Worked rounds on a designed binder for a Hymenobacter glutamyl-tRNA reductase dimerisation domain

The target is the dimerisation domain of a glutamyl-tRNA reductase from Hymenobacter, an enzyme of tetrapyrrole biosynthesis. The binder is a designed miniprotein of 81 residues.

Target sequence: MTPTNVNSAEWMGEQATASTIQRLTATLEQLRQEELRRFSKRLAPEEAASLDELTTALVQRVLQSMVGQIGAARQRGNSTPLLQVLSGLFDLNQAAAPVPTV
Starting binder sequence: MSVIVEFLLHLARKLSRFLSFLGDYEEAMKRIMEAFEDAVKKAKKKSKSKKKSKKLKKMFREVIEEFEEMFKKDIKKKKKK

Structure prediction before any mutation:
Amino acid sequence: MTPTNVNSAEWMGEQATASTIQRLTATLEQLRQEELRRFSKRLAPEEAASLDELTTALVQRVLQSMVGQIGAARQRGNSTPLLQVLSGLFDLNQAAAPVPTV
Amino acid sequence: MSVIVEFLLHLARKLSRFLSFLGDYEEAMKRIMEAFEDAVKKAKKKSKSKKKSKKLKKMFREVIEEFEEMFKKDIKKKKKK
Repeated sequence: MTPTNVNSAEWMGEQATASTIQRLTATLEQLRQEELRRFSKRLAPEEAASLDELTTALVQRVLQSMVGQIGAARQRGNSTPLLQVLSGLFDLNQAAAPVPTV
Repeated sequence: MSVIVEFLLHLARKLSRFLSFLGDYEEAMKRIMEAFEDAVKKAKKKSKSKKKSKKLKKMFREVIEEFEEMFKKDIKKKKKK
């Protein structure tokens, strides 16, 4: 018997969480690639490759921390406002000028 | 400050903003430092070159020192607000 303990509200919460995590992943990866692209012109190719690997691992660790915090909020039953605020944060960061500033 | 250190600090600061949104700023900075340590461990395990491993260690120490200075400055700013 497959339990349907995932009701519509819970299933919608899981979809919103997965969507937010996907957007978070894409946003962090975009940040990583843009910063690496900006600096790679001043780096030897082997240095750029090493930083590509290092920063990929760094971003994954940060993402794991954020996913854990989102999961904790879901366990408390109040993740929906958090997910809405995170979506706004993504839009604010993505809406920033495409020209990077130091 | 080397280009490598400058790059890592810029990236770390941007990442810390996302973490600080989810929790206390001090906790976010600690998690960034932990992420750096874990990333260096993974890079060292993938690297077969002792020279590359030593270079990673040196870069990591420089980044940690600069990041701690940024961390202290950012903490003072946040507490003032």

Every structure and every binding outcome below is a computer prediction; nothing has been measured.

The site on the target is mostly helical. Its middle is greasy, with L28, L51, L54, L58, V59, V62 and M66 close together. Charged residues surround it: E35, E46, E47 and E53 are acidic, while R38, R42 and R61 are basic. The binder's helix 1 supplies most of the contacts, helix 2 adds a second row, and helix 3 lies near the edge. Each round changes the baseline, meaning the best design so far, and a change is kept only if the prediction improves.

Round 1. The changes are I4->T + L15->M, both on helix 1. In the baseline, binder I4 rests on target E47 and L51, and L15 sits against L58, V59 and V62. Give a verdict on I4->T + L15->M: tighter, looser, or same binding?
Result: Same, by prediction, so the baseline stays. T4 keeps both of its neighbours, and M15 shifts to L28 and L58. Methionine is also nonpolar, which probably lets it stand in for leucine here.

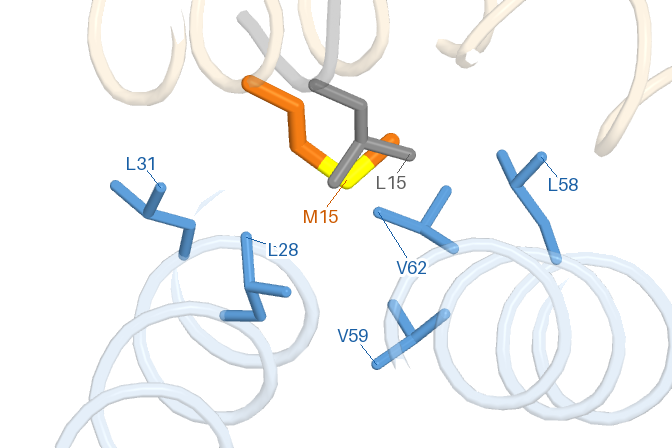
L15->M on the binder, with the old side chain gray, the new one orange and target residues L28, L31, L58, V59 and V62 blue. Each close-up shows one of several predicted models, with close polar atoms joined by dashes; the text counts only contacts that most of the models share.

Round 2. The changes are L19->W on helix 1 and A39->Y on helix 2. L19 touches target V62 and M66; A39 touches L54. Verdict on L19->W + A39->Y?
Result: Neutral, as modelled, and the baseline stays. W19 keeps V62 but loses M66, Y39 still meets L54, and the unchanged L15 loses L58 and V59. Any gain from the larger aromatic rings is probably offset by those losses.

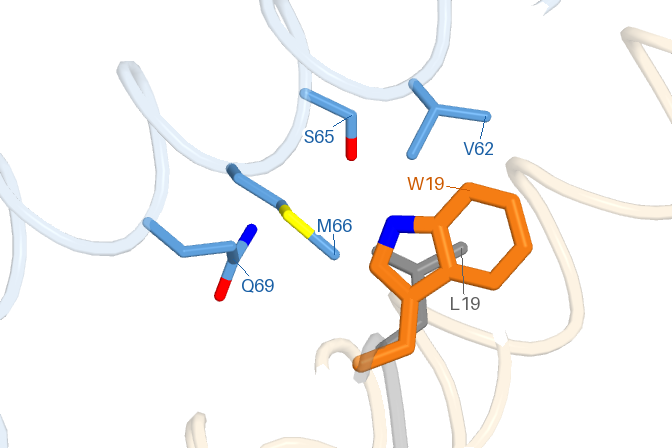
L19->W on the binder, with target residues V62, S65, M66 and Q69.

Round 3. The changes are L8->I + L15->N on helix 1 and F36->Y + A39->G on helix 2. L8 packs against target L51 and L54, L15 against L58, V59 and V62, F36 against L58, and A39 against L54. If you have time, could you check for me whether this set gives the target a stronger partner than the baseline?
Result: No, a far weaker one is predicted, and the baseline stays. The model cannot place the four new residues reliably. Polar N15 facing greasy L58, V59 and V62 is a likely contributor, though the four changes cannot be separated.

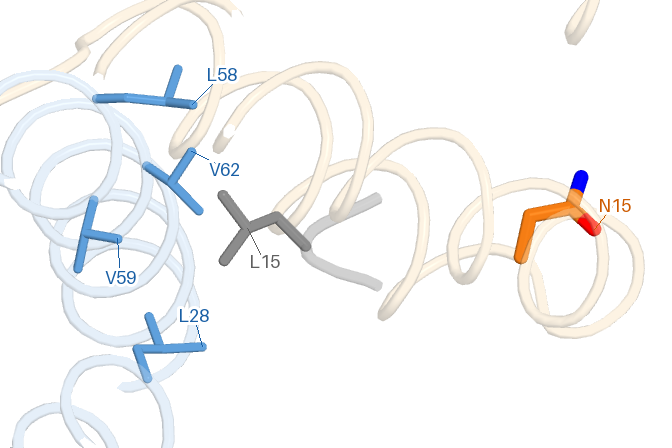
L15->N on the binder, laid onto the earlier design's pose, with target residues L28, L58, V59 and V62.

Round 4. The changes are L15->H + F21->V, both on helix 1. L15 has the contacts described above, and F21 lies on target V85 and L89. Summarise the binding consequence of the L15->H + F21->V variant for the target.
Result: Reduced binding is predicted, and the baseline stays. Neither new side chain has a dependable position. Histidine is more polar than leucine, which probably suits the L58, V59 and V62 surface poorly; V21 may also play a part.

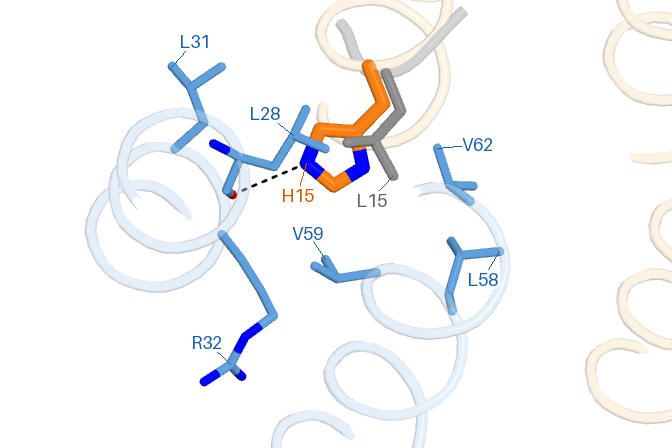
L15->H on the binder, with target residues L28, L31, R32, L58, V59 and V62.

Round 5. The changes are V3->G + F7->Y on helix 1 and R31->L + F36->S on helix 2. V3 touches target R42 and L43; F7 reaches E35, L36, F39, L51 and T55; R31 meets S65; F36 covers L58. Does this set weaken or strengthen binding to the target?
Result: It weakens binding greatly, by prediction, and the baseline stays. No trustworthy contacts emerge for the new residues. Glycine and serine give up most of the nonpolar surface of V3 and F36, a plausible cause, but the blame cannot be divided.

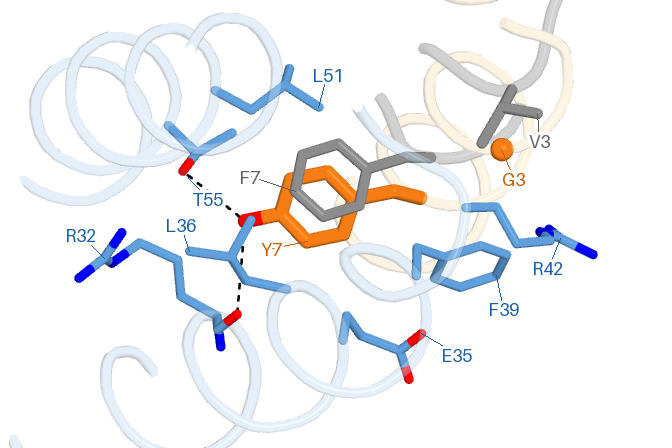
F7->Y and V3->G on the binder, with target residues R32, E35, L36, F39, R42, L51 and T55.

Round 6. The changes are L11->F on helix 1 and A39->G on helix 2. L11 packs against target R32 and T55, and A39 against L54. Give a verdict on L11->F + A39->G: tighter, looser, or same binding?
Result: Looser, in the model's estimate, and the baseline stays. The new contacts are left unresolved. Phenylalanine may be too bulky at 11, while glycine removes the small side chain at 39; either could be responsible.

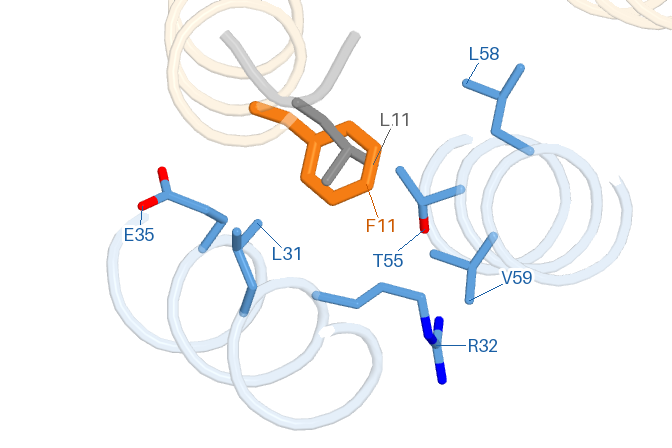
L11->F on the binder, with target residues L31, R32, E35, T55, L58 and V59.

Round 7. The changes are F7->L + F21->L + L22->E on helix 1 and A35->Q on helix 2. F7 and F21 have the contacts already given, L22 sits among target M66, Q69, L82 and L86, and A35 lies on R61. Verdict on this set?
Result: Strongly detrimental, as predicted, and the baseline stays. None of the four can be placed with confidence. The clearest suspect is E22, which brings a negative charge to a largely greasy pocket, but this round does not isolate it.

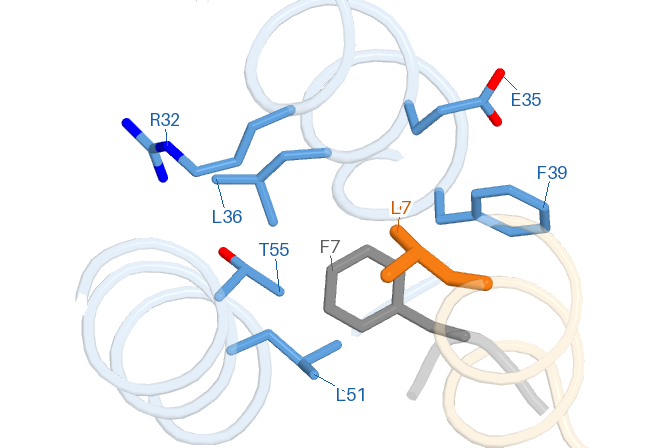
F7->L on the binder, with target residues R32, E35, L36, F39, L51 and T55.

Round 8. The changes are L8->N on helix 1 and K52->Y on helix 3. L8 packs against target L51 and L54; K52 has no steady contact. If you have time, could you check for me whether L8->N + K52->Y gives the target a stronger partner than the baseline?
Result: No, a weaker one is predicted, and the baseline stays. Both new residues lack a reliable pose. Polar asparagine probably makes a poorer partner for two leucines, though Y52 cannot be ruled out.

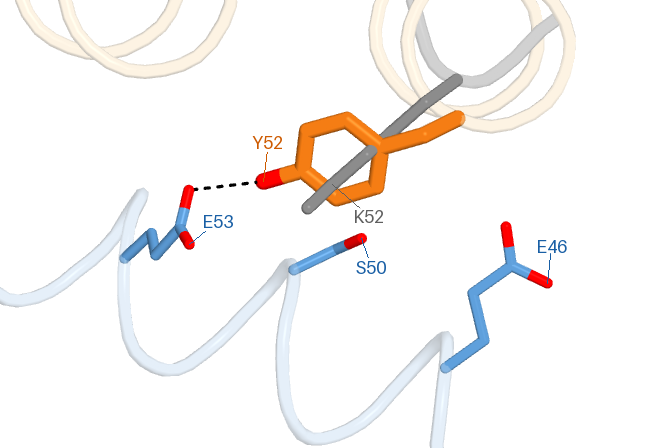
K52->Y on the binder, with target residues E46, S50 and E53.

Round 9. The changes are A35->L on helix 2 and L56->I on helix 3. A35 lies on target R61, and L56 has no steady contact. Summarise the binding consequence of the A35->L + L56->I variant for the target.
Result: Reduced binding is expected from the model, and the baseline stays. Again the new contacts are uncertain. Leucine's extra bulk beside R61 may be hard to fit, but the pair was tried only together.

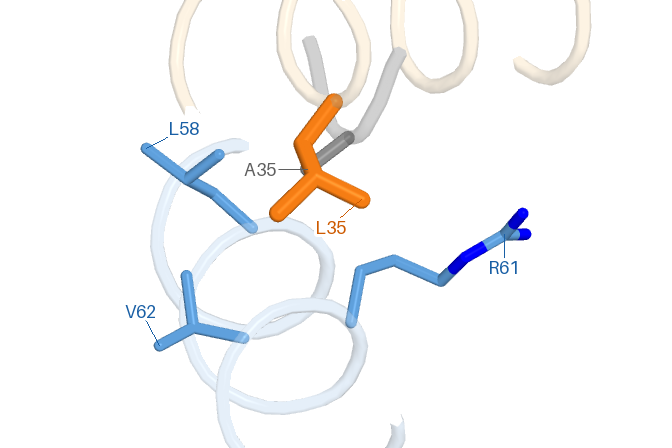
A35->L on the binder, with target residues L58, R61 and V62.

Round 10. The changes are L11->K + L19->D, both on helix 1. L11 touches target R32 and T55; L19 touches V62 and M66. Does L11->K + L19->D weaken or strengthen binding to the target?
Result: It weakens binding greatly, by prediction, and the baseline stays. Neither residue settles into a credible position. Two nonpolar side chains have become charged, and K11 would also sit near the like charge of R32, a probable reason for the drop.

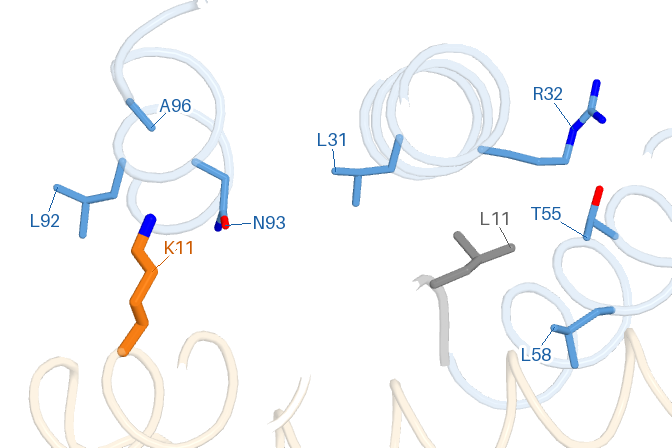
L11->K on the binder, laid onto the earlier design's pose, with target residues L31, R32, T55, L58, L92, N93 and A96.

Round 11. The changes are I4->L + H10->N on helix 1. I4 rests on target E47 and L51, and H10 on F39. Give a verdict on I4->L + H10->N: tighter, looser, or same binding?
Result: Same, as computed, and the baseline stays. L4 keeps its neighbours and adds L43, while N10 only grazes E35 and F39. A small gain at 4 may be cancelled by a thinner contact at 10.

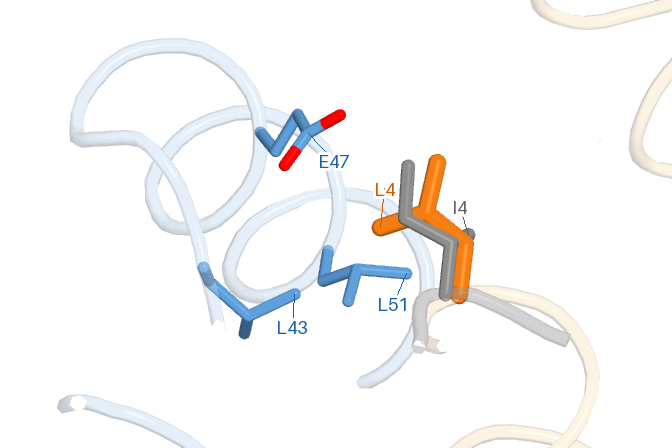
I4->L on the binder, with target residues L43, E47 and L51.

Round 12. The changes are V3->F + L15->V on helix 1. V3 touches target R42 and L43; L15 packs against L58, V59 and V62. Verdict on V3->F + L15->V?
Result: Strongly detrimental, by prediction, and the baseline stays. The model gives no firm position for either. Valine is nonpolar but shorter than leucine, so it may fill the space at 15 less well; F3 could equally be at fault.

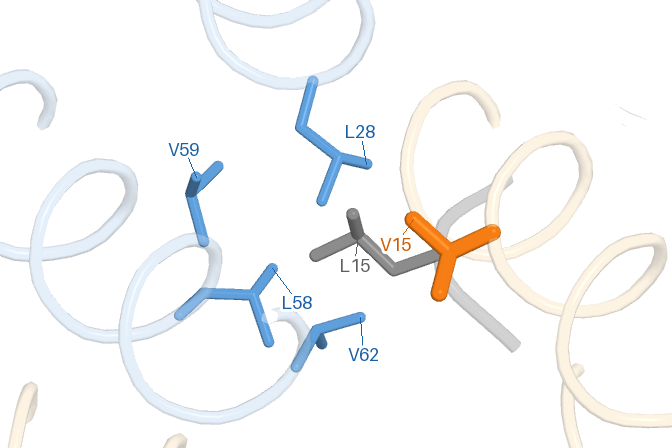
L15->V on the binder, with target residues L28, L58, V59 and V62.

Round 13. One change, F18->M, on helix 1. F18 packs against target L24, T27, L28, L31, M66 and L89. If you have time, could you check for me whether F18->M gives the target a stronger partner than the baseline?
Result: Yes, a stronger partner is predicted, and M18 joins the baseline. It keeps L28, L31, M66 and L89 but drops L24 and T27. Methionine is flexible and still nonpolar, which may suit this greasy pocket better than a rigid ring.

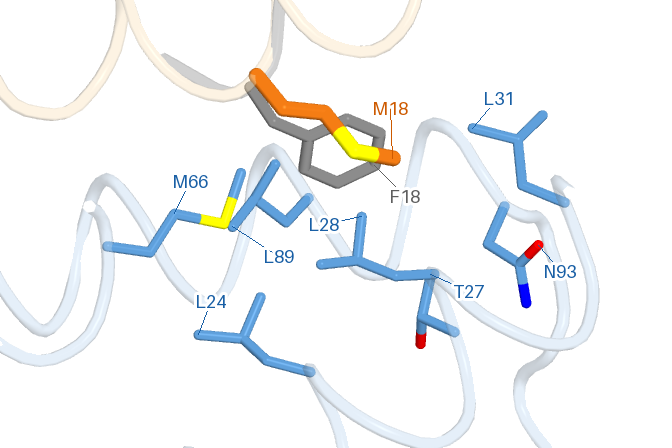
F18->M on the binder, with target residues L24, T27, L28, L31, M66, L89 and N93.

Round 14. The changes are L19->M on helix 1 and K51->R on helix 3. L19 touches target V62 and M66; K51 has no steady contact. Summarise the binding consequence of the L19->M + K51->R variant for the target.
Result: Enhanced binding is predicted, and both changes are kept. M19 holds the same two neighbours and R51 still touches nothing steadily, while L15 loses V62 and M18 loses M66. The contacts do not explain the gain.

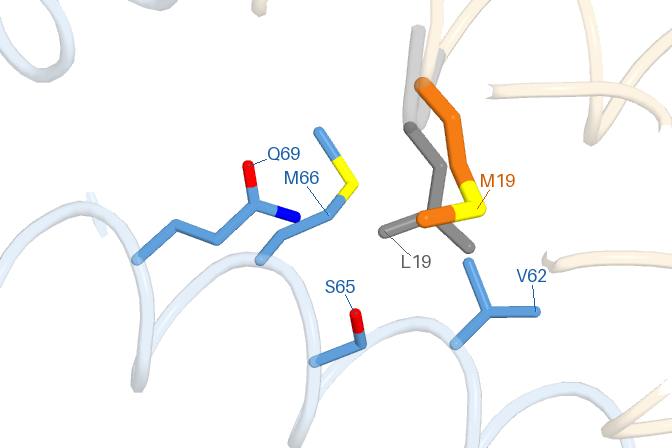
L19->M on the binder, with target residues V62, S65, M66 and Q69.

Round 15. The changes are I4->A + H10->S on helix 1 and V40->F + A43->T on helix 2. I4 rests on target E47 and L51, H10 on F39, and V40 and A43 only brush L54. Does this set weaken or strengthen binding to the target?
Result: It strengthens binding, by prediction, and all four are kept. A4 retains L51, S10 stays on F39 and gains a hydrogen bond to E35, F40 now packs on L54, and T43 lightly meets E53 and L54. F40's larger nonpolar surface probably helps, but the credit is shared.

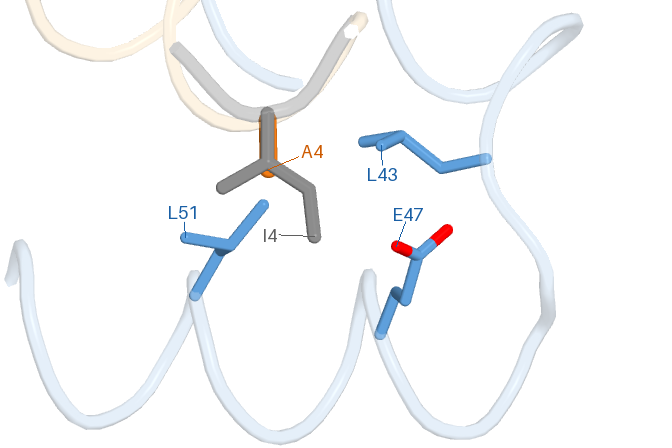
I4->A on the binder, with target residues L43, E47 and L51.

Round 16. The changes are F7->L on helix 1 and F36->V on helix 2. F7 reaches target E35, L36, F39, L51 and T55; F36 covers L58. Give a verdict on F7->L + F36->V: tighter, looser, or same binding?
Result: Tighter, as modelled, and both are kept. L7 gives up only T55, and V36 stays on L58. Nearby, L11 gains L31 and L58, and L15 regains V62. The smaller nonpolar side chains may let their neighbours pack closer.

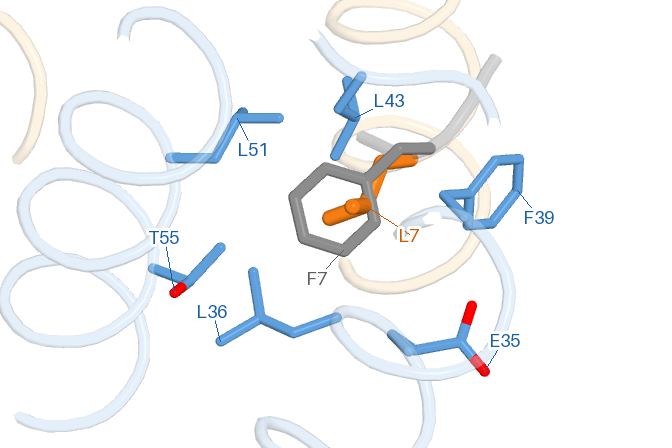
F7->L on the binder, with target residues E35, L36, F39, L43, L51 and T55.

Round 17. The changes are K52->T + K54->R on helix 3. Neither lysine has a steady target contact. Verdict on K52->T + K54->R?
Result: Neutral, by prediction, so K52 and K54 stay. The new residues also touch nothing steadily. Contacts shift slightly around F21, L22 and M18, with both gains and losses, in keeping with an even result.

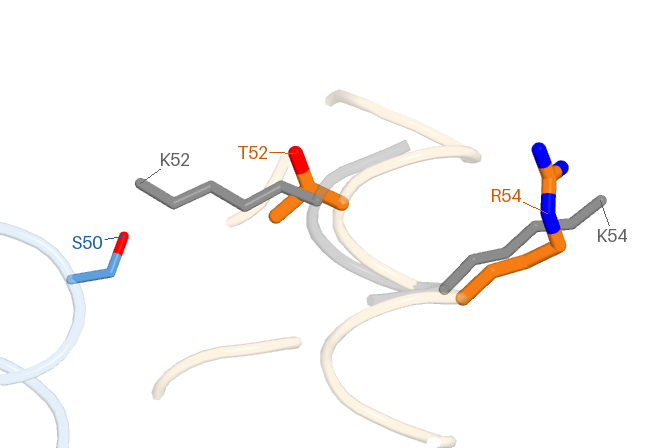
K52->T and K54->R on the binder, with target residue S50.

Round 18. The changes are F21->L on helix 1, G23->M in the following loop, and K55->R + M59->L on helix 3. F21 sits on target G88, G23 touches nothing steadily, K55 forms a salt bridge with E47, and M59 brushes L51 and L54. If you have time, could you check for me whether this set gives the target a stronger partner than the baseline?
Result: Yes, a stronger partner is predicted, and all four are kept. L21 stays on G88, M23 grazes Q69, R55 pairs with E46 instead, and L59 brushes L54. Arginine keeps the positive charge that suits this acidic edge, but no single change can claim the gain.

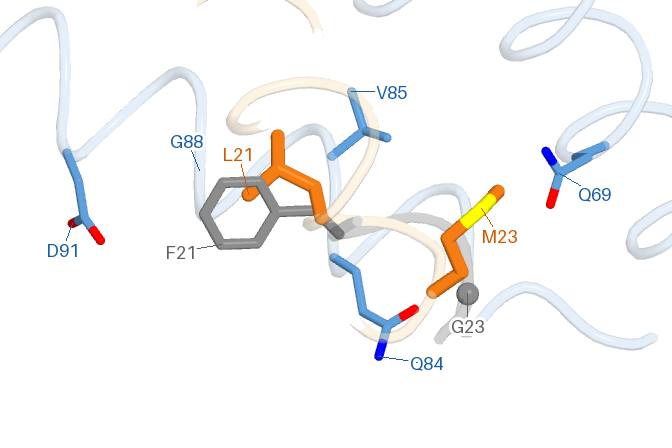
F21->L and G23->M on the binder, with target residues Q69, Q84, V85, G88 and D91.

The design standing after round 18 is the best overall, and its predicted binding is far stronger than the start's.

Final binder sequence: MSVAVELLLSLARKLSRMMSLLMDYEEAMKRIMEAVEDAFKKTKKKSKSKRKSKRLKKLFREVIEEFEEMFKKDIKKKKKK

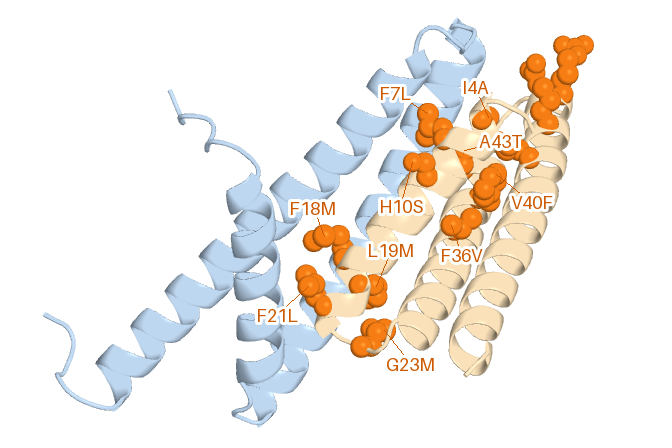
The whole final complex, with the target pale blue, the binder pale orange and the side chains that differ from the start as orange spheres.

What does this target want from a binder? The predictions favor a nonpolar face on helix 1, at positions 7, 8, 11, 15, 18, 19, 21 and 22. Leucine serves at most of them, and methionine at 18 and 19. Only F18->M was tested alone, so it is the firmest lesson. At 15, leucine and methionine hold up, while asparagine, histidine and valine appear only in losing sets. Position 4 is tolerant.

On helix 2, V36 and F40 cover L58 and L54, and a small alanine remains at 35 and 39. Around the rim, the predictions favor matched charges: binder E6 with target R42, K14 with E35, D38 with R61, K52 with E53, and R55 with E46. S10 adds hydrogen bonds to E35 and R38.

The patterns to avoid are polar or charged side chains facing the greasy centre, as at 8, 11, 15, 19 and 22, and probably added bulk at 35. Most of these warnings come from combined changes, so they remain likely rather than settled.